Tuning an antibody Fv against a Bacillaceae DUF1795 protein

A glutamate on a loop of the target, a DUF1795 domain-containing protein from Bacillaceae, stood out in the starting complex: backbone groups from two heavy-chain loops hydrogen-bonded to it. The structures and every effect on binding described here came from computer prediction, not measurement.

Target: MLDEVDRTNFNVLVESLPEEMTLDEYISLATSNTGFEYLSNENYTVDGQEWNEVVSLNHQEGTKLNQRTFMIGTDVYIFSYASLPENYDKHIEVFESITDSVAIQ

Starting Fv: VH: EVQLVESGGGLVQPGGSLRLSCAASGFTYFGNGMHWVRQAPGKGLEWVGALYGSGTTEYNSNLKSRFTISRDTSKNTVYLQMNSLRAEDTAVYYCARRSLWGPHYNLAYWGQGTLVTVSS VL: DIQMTQSPSSLSASVGDRVTITCRASESIRHALSWYQQKPGKAPKLLIYNAIFLRSGVPSRFSGSGSGTDFTLTISSLQPEDFATYYCKQDYDSSPTFGQGTKVEIK

Modelled complex:
Amino acid sequence: MLDEVDRTNFNVLVESLPEEMTLDEYISLATSNTGFEYLSNENYTVDGQEWNEVVSLNHQEGTKLNQRTFMIGTDVYIFSYASLPENYDKHIEVFESITDSVAIQ
Amino acid sequence: EVQLVESGGGLVQPGGSLRLSCAASGFTYFGNGMHWVRQAPGKGLEWVGALYGSGTTEYNSNLKSRFTISRDTSKNTVYLQMNSLRAEDTAVYYCARRSLWGPHYNLAYWGQGTLVTVSS
Amino acid sequence: DIQMTQSPSSLSASVGDRVTITCRASESIRHALSWYQQKPGKAPKLLIYNAIFLRSGVPSRFSGSGSGTDFTLTISSLQPEDFATYYCKQDYDSSPTFGQGTKVEIK
Repeated sequence: MLDEVDRTNFNVLVESLPEEMTLDEYISLATSNTGFEYLSNENYTVDGQEWNEVVSLNHQEGTKLNQRTFMIGTDVYIFSYASLPENYDKHIEVFESITDSVAIQ
Repeated sequence: EVQLVESGGGLVQPGGSLRLSCAASGFTYFGNGMHWVRQAPGKGLEWVGALYGSGTTEYNSNLKSRFTISRDTSKNTVYLQMNSLRAEDTAVYYCARRSLWGPHYNLAYWGQGTLVTVSS
Repeated sequence: DIQMTQSPSSLSASVGDRVTITCRASESIRHALSWYQQKPGKAPKLLIYNAIFLRSGVPSRFSGSGSGTDFTLTISSLQPEDFATYYCKQDYDSSPTFGQGTKVEIK
């Protein structure tokens, strides 16, 4: 039954860095040596805040991921969407809507 | 909450077989792979192998011929089948899981372990 | 297989001390290193991944550094709950390997 159910998942993680680094430096480190196949890696801006989006395939787990990241000082906020590749398009717009609506004070 | 519970440990004679179980809750199954790690008494940690969400398995090369990892998705359970057991296989066996979401977690969730004693 | 060598094998320290543990890989693993803490009779606990990233909920007195072949775990001011054995693990290839462990004991 569970193998037949759409189990698309959404996660938020906050990570503290030992020292400041740029968003590009962070993404370079975070995407190094993951074993993932990266389909896209793009920076964008929402309401004056710089974000990064990576889209990837995790072949070991058989999943497709969209991860959107921004930083405030040494705190990193990572929003992750994971699904089976065939289910990726079903809920991605909800994830995009939620992350585009994040208010940063 | 993610919970992993190992079971099936016990006393077995050399040359015997034993199957360990790892029941998972808080994750419905196989989005991230399940790993087995063992620790002989007073010794360090040794990776045994993994079954990934894709169904692919990987093993410690020294154990590959005797150990098999499998799963039952209907029970949210992963198994470690151990055959031709030897005294050096005496250890606590842990199941562990990577983070569900990307490269920021390696073996973030661990069970309590189950003891296997191989002795005559 | 990539060999991971920890130093020292054990150390004695007092509460408040700065503790440094090193881990050396037999070949470059770039940043693919994690650190674990294990207390007697308990499962290991992930502290640091990708060499420098602190897992959520781990006290800020823990830090990691290094890349390539040489890596360091530092505890800036040792607390009573930090007496444990610490392991590094390379995550670079499909056959991950642990260091032999470093036991941190009360002086």

Numbering runs sequentially along each chain. H: and L: mark the antibody's heavy and light chains, and target residues, like that glutamate, E61, have no prefix. Each trial modified the working design, meaning the best so far.

Trial 1 was H:G31->Q + H:H104->S. The glycine grazed E61 and T63, while the CDR-H3 histidine rested on helical A30. In silico, the pair roughly tied with the start and was dropped. The serine bonded to the T34 backbone and the glutamine made only glancing contacts, apparently an even trade.

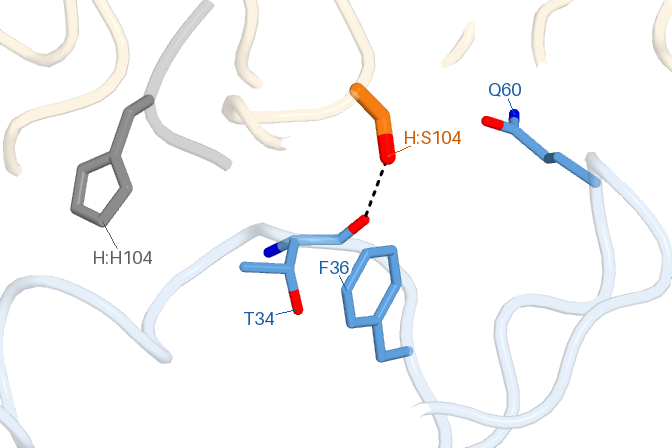
H:H104->S near T34, F36 and Q60, with the old side chain gray (overlaid on the new pose), the new one orange and target residues blue. In every panel, a dashed line is a polar contact in that particular model; the description keeps to bonds found in a majority of the models.

Trial 2 was H:F30->S + H:P103->Y. The phenylalanine had no stable partner, and the proline lay against T34. This version outperformed the start in silico and became the working design. The pose shifted, with the tyrosine nestling among Y26, I27, A30, T31, Q67 and I78 and hydrogen-bonding to T69. The H:G102 backbone also gained a bond to Q67. As the serine only brushed R7, filling this largely nonpolar pocket between helix and strands was the likelier cause.

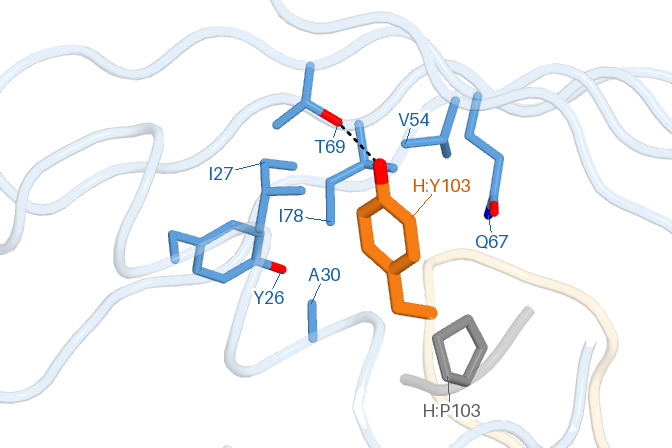
H:P103->Y among Y26, I27, A30, Q67, T69 and I78.

Trial 3 combined H:G33->S + H:R98->L + L:F53->I. The glycine backbone bonded to E61, the arginine bonded to Q60, and the CDR-L2 phenylalanine covered L17, Y26 and L29. Together they outperformed the working design in silico and were kept. The serine added a side-chain bond to E61, the leucine only skimmed E61, and the isoleucine settled against E15. A hydroxyl donating to the carboxylate plausibly outweighed the lost contacts.

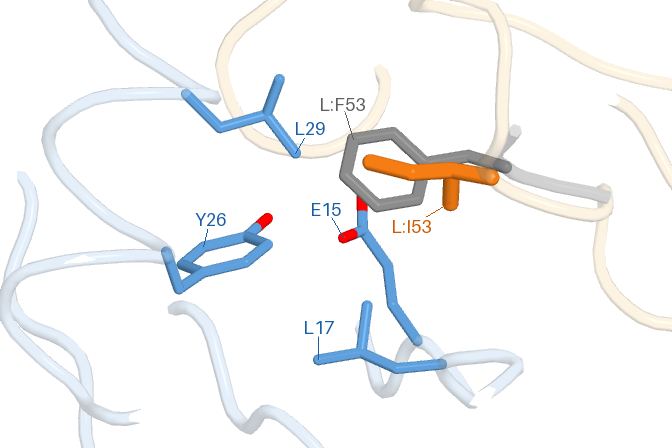
L:F53->I beside E15, L17, Y26 and L29.

Trial 4 changed CDR-H1 with H:Y29->F + H:G31->S. The tyrosine had no steady contact, and the glycine hardly reached E61. The result outperformed the working design in silico and replaced it. The phenylalanine leaned on N9 and the serine bonded to E61, while a backbone bond to E61 moved from H:S33 to H:N32. Either the extra donor or the new packing could have helped.

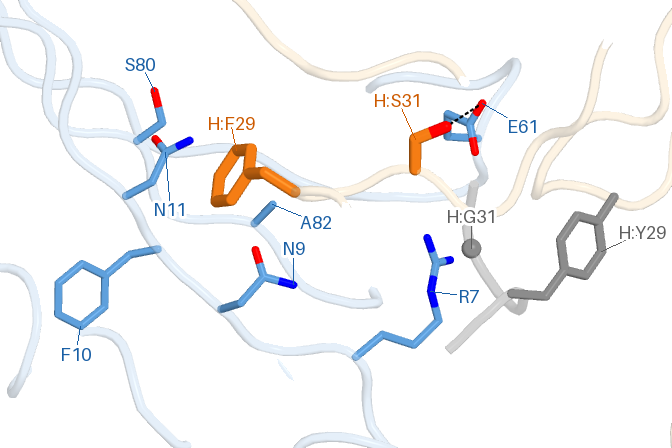
H:Y29->F + H:G31->S near R7, N9 and E61.

Trial 5, H:S31->D + L:I53->L, replaced that E61-bonded serine and the isoleucine against E15. Performance in silico hardly moved, so neither stayed. The aspartate put like charge beside E61, and the leucine only grazed E15 and L17. These poorer-looking contacts did not explain the tie.

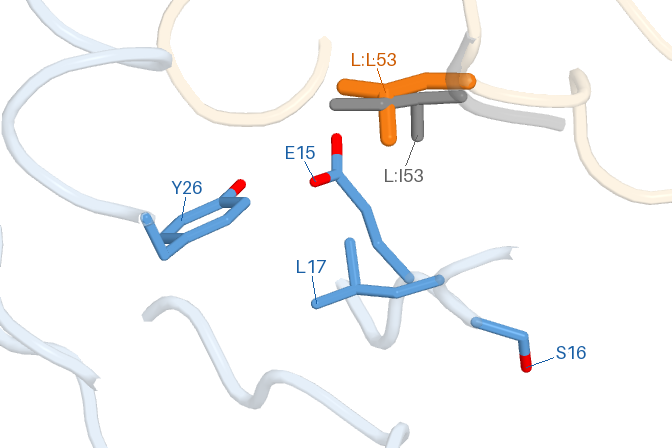
L:I53->L beside E15, L17 and Y26.

Trial 6 was H:S30->T + H:N32->Q + H:Y103->W. The serine lightly touched N9, E61 and A82, the asparagine backbone bonded to E61, and the tyrosine filled the pocket. The trio underperformed in silico and was discarded. The first two swaps preserved their contacts, but tryptophan lost Y26, I27 and the T69 bond, suggesting that its larger ring fitted less well.

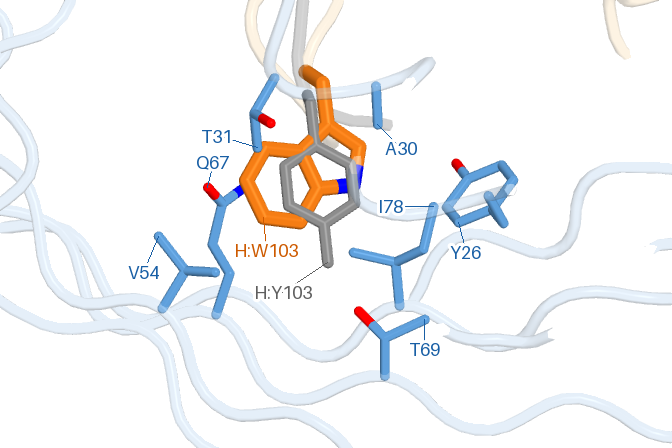
H:Y103->W among Y26, A30, V54, Q67, T69 and I78.

In trial 7, H:N32->E + H:H104->Y + L:H31->L, the outgoing residues had bonded to E61, bonded to the A30 backbone while touching T34, and rested on L29, respectively. The variant underperformed in silico and was set aside. Packing on T34 and L29 survived, but the A30 bond vanished, as did the E61 bonds from positions H:31 and H:32. A second carboxylate may have unsettled the loop around E61.

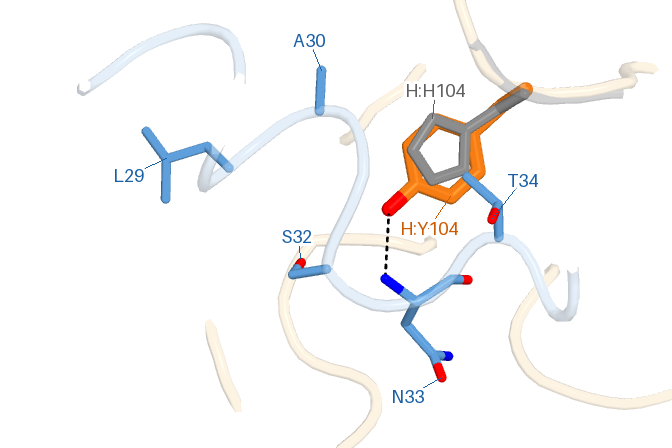
H:H104->Y near A30, N33 and T34.

Trial 8 was H:G53->D + L:H31->Y + L:Y92->L. The CDR-H2 glycine gave E61 a backbone bond, and the light-chain residues lay on L29 and N33. In silico this underperformed, leaving the working design unchanged. Both light-chain contacts persisted, and the aspartate formed a salt bridge with R7, but positions H:53 and H:32 lost their backbone bonds to E61. The salt bridge apparently could not repay that loss.

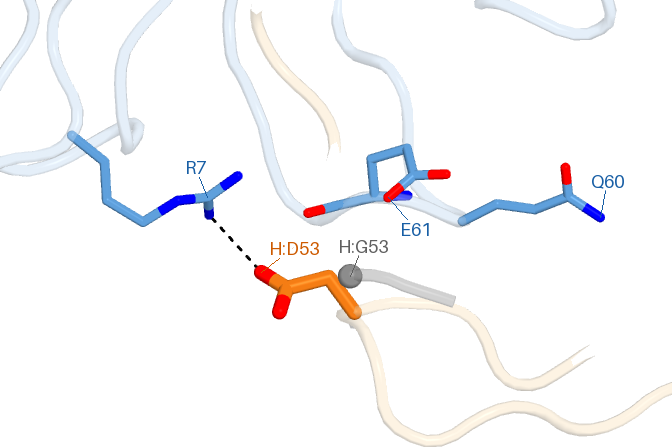
H:G53->D near R7, Q60 and E61.

Trial 9, H:W101->E + L:S94->D, replaced a tryptophan lying on L13 and a CDR-L3 serine just reaching Q60. The pair outperformed the working design in silico and was adopted. The aspartate hydrogen-bonded to Q60, whose amide can donate to a carboxylate, while the glutamate only skimmed L13 and E15. The new bond may have been the gain, and the bulky ring seemed dispensable.

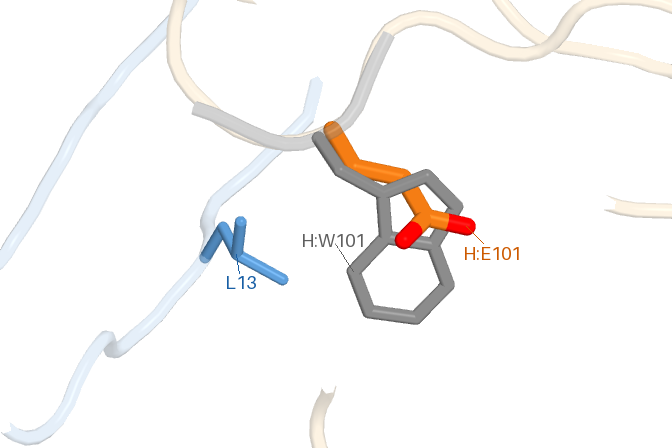
H:W101->E beside L13.

Trial 10 was H:G102->P + L:Y49->Q + L:Y92->R. The glycine backbone bonded to Q67, framework L:Y49 both bonded to and lay against E15, and L:Y92 covered N33. The design underperformed by a wide margin in silico and was rejected. Proline, lacking a backbone NH, merely pressed on Q67, and H:Y103 lost I27 and its T69 bond, so a distorted CDR-H3 tip was a likely cause. The glutamine kept the E15 bond, but the arginine hardly met N33.

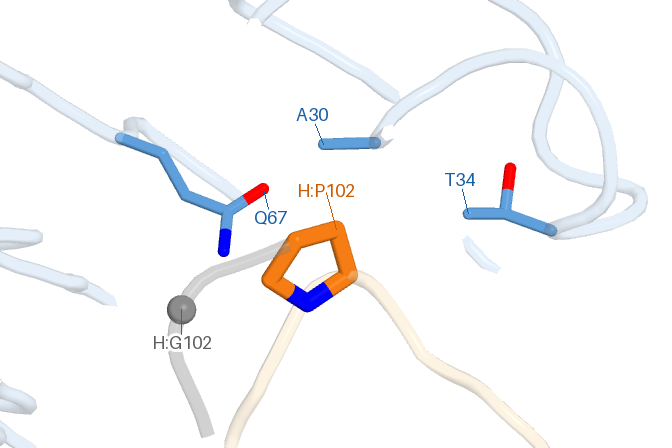
H:G102->P near A30, T34 and Q67.

Trial 11, H:G102->I + H:Y103->I, changed the Q67-bonded glycine and the pocket tyrosine together. It underperformed heavily in silico and went no further. H:I102 touched L65 and Q67 without the bond, and H:I103 lay outside the pocket, brushing L13 and E15. Neighbouring H:H104 and H:Y105 lost contacts too, as though the loop had come unseated.

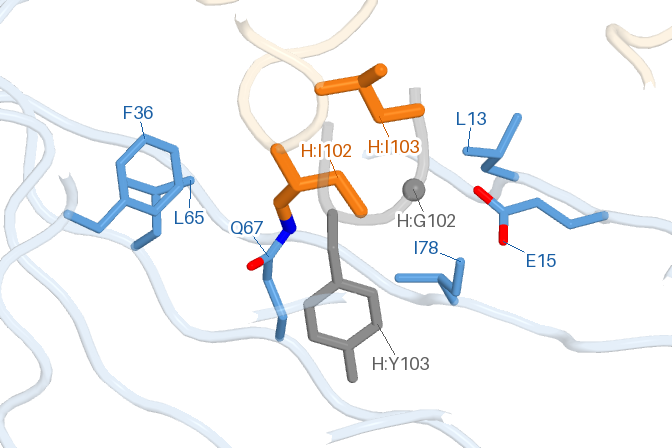
H:G102->I + H:Y103->I near L13, E15, L65, Q67 and I78.

Trial 12 was H:L100->I + H:Y105->S + L:Y49->E. The leucine had only light contacts, H:Y105 lay on F36 and E61 and bonded to N58, and L:Y49 held E15. The variant came out about level in silico and was not kept. Both tyrosine replacements lost steady contact, but the isoleucine reached E61 and H:H104 turned to bond with E15, which perhaps compensated.

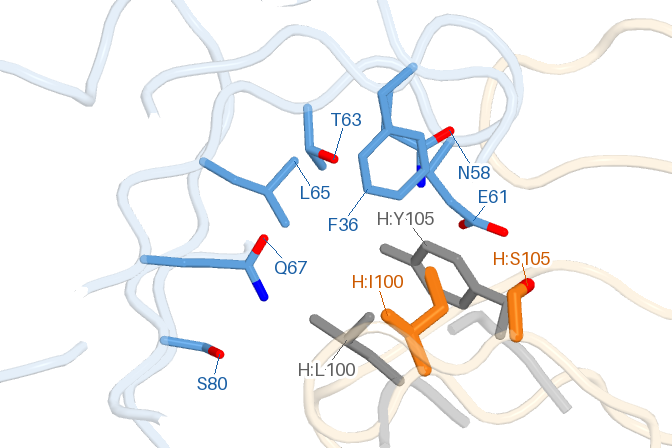
H:L100->I + H:Y105->S near F36, N58, E61 and L65.

Trial 13, H:Y105->F + L:I53->N, altered the same N58-bonded tyrosine and the isoleucine against E15. In silico it underperformed severely and was dropped. Phenylalanine kept only F36, the asparagine still met E15, and L:R30 lost a bond to the S32 backbone. Since trial 12 had tolerated losing the whole H:Y105 ring, the polar swap at L:53 was suspect, though the contacts did not account for so large a fall.

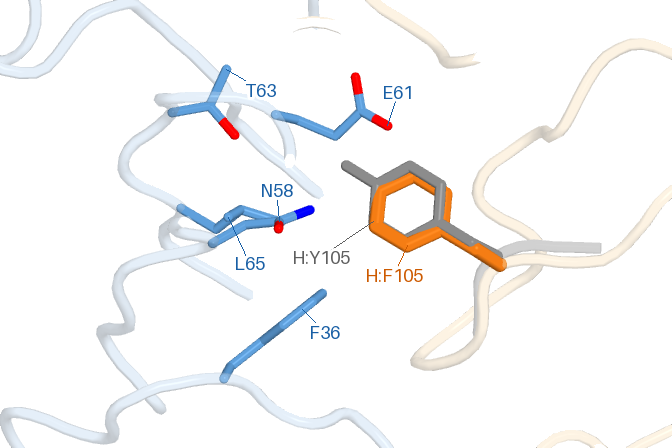
H:Y105->F near F36, N58 and E61.

Trial 14, H:H104->F + L:R30->E, replaced residues bonded to the backbones of A30 and S32, respectively. It matched the working design in silico, more or less, without displacing it. Both bonds disappeared, although phenylalanine still rested on A30, so neither bond seemed essential.

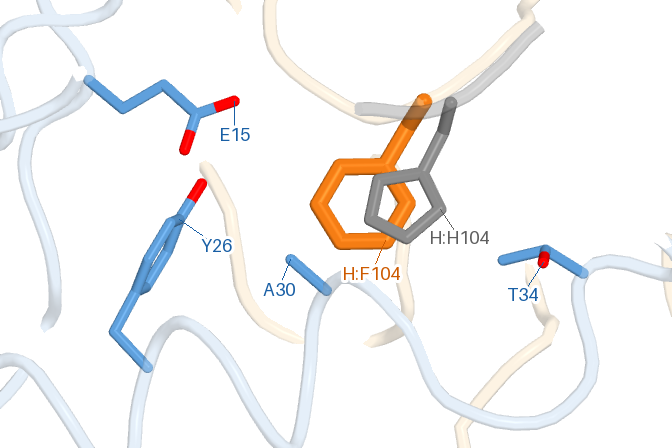
H:H104->F near E15, Y26, A30 and T34.

Trial 15 was H:N32->Y + H:T56->I + H:E101->S + L:R30->G. The asparagine backbone bonded to E61, the threonine had no stable partner, the glutamate skimmed L13 and E15, and the arginine bonded to the S32 backbone. The set outperformed the working design in silico and was carried forward. The serine sat against L13, while the other newcomers touched the target only lightly. New bonds joined H:S54 to the H59 backbone and the H:L100 backbone to N11, though H:Y105 released N58. Removing an acid near E15 may have let CDR-H3 settle.

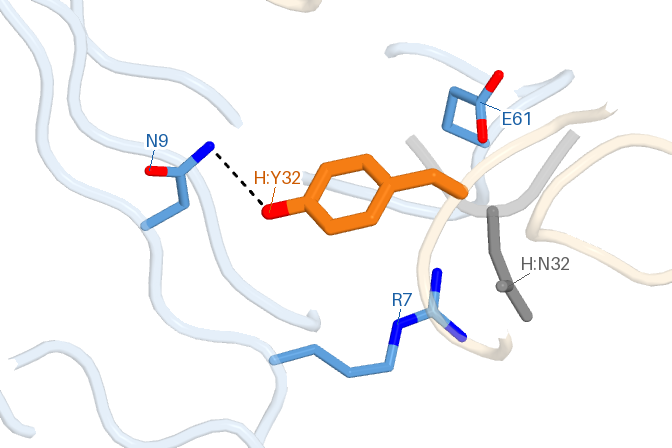
H:N32->Y near R7, N9 and E61.

Trial 16, H:S33->G + H:Y103->F, removed the hydroxyls bonded to E61 and T69. The variant underperformed in silico and was not retained. Phenylalanine still filled the pocket and glycine kept the backbone bond to E61, which pointed to one or both hydroxyls being useful, although the H:L100 bond to N11 also went.

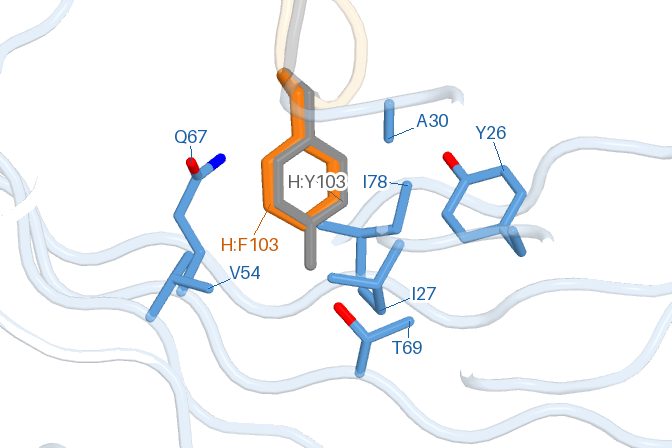
H:Y103->F among Y26, I27, A30, Q67, T69 and I78.

The best design overall came from trial 15 and also carried the swaps of trials 2, 3, 4 and 9, with serine superseding glutamate at H:101. It far outperformed the start in silico, with a confidently predicted interface.

Final Fv: VH: EVQLVESGGGLVQPGGSLRLSCAASGFTFSSYSMHWVRQAPGKGLEWVGALYGSGITEYNSNLKSRFTISRDTSKNTVYLQMNSLRAEDTAVYYCARLSLSGYHYNLAYWGQGTLVTVSS VL: DIQMTQSPSSLSASVGDRVTITCRASESIGHALSWYQQKPGKAPKLLIYNAIILRSGVPSRFSGSGSGTDFTLTISSLQPEDFATYYCKQDYDDSPTFGQGTKVEIK

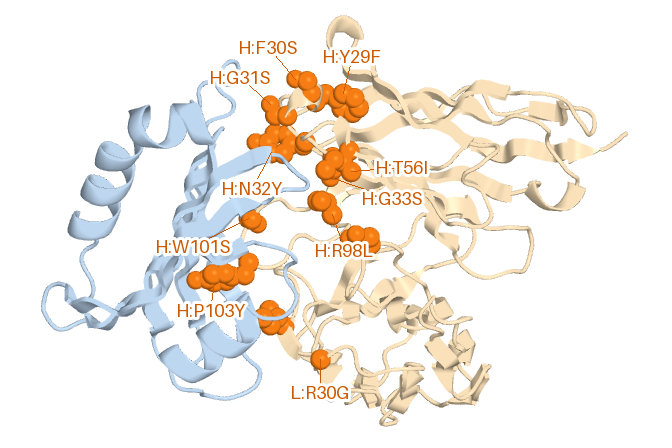
The whole final complex, with the target pale blue, the binder pale orange and side chains that differ from the start as orange spheres.

Swaps always came in groups, so individual credit remained an inference. The predictions favored two main anchors. One was tyrosine at H:103, with its ring in the pocket formed by Y26, I27, A30, T31, Q67 and I78, its hydroxyl on T69, and glycine at H:102 bonding to Q67. The other was a set of small, neutral hydrogen-bond partners around the Q60 and E61 loop: H:S33, H:G53 and H:S54. Around these, the better designs had aspartate at L:94 for Q60, serine at H:101 against L13, and an aliphatic side chain at L:53 near E15. The predictions argued against proline or a branched residue at H:102, tryptophan, isoleucine or phenylalanine at H:103, acids at H:32 or H:53 that cost bonds to E61 and, less certainly, asparagine at L:53.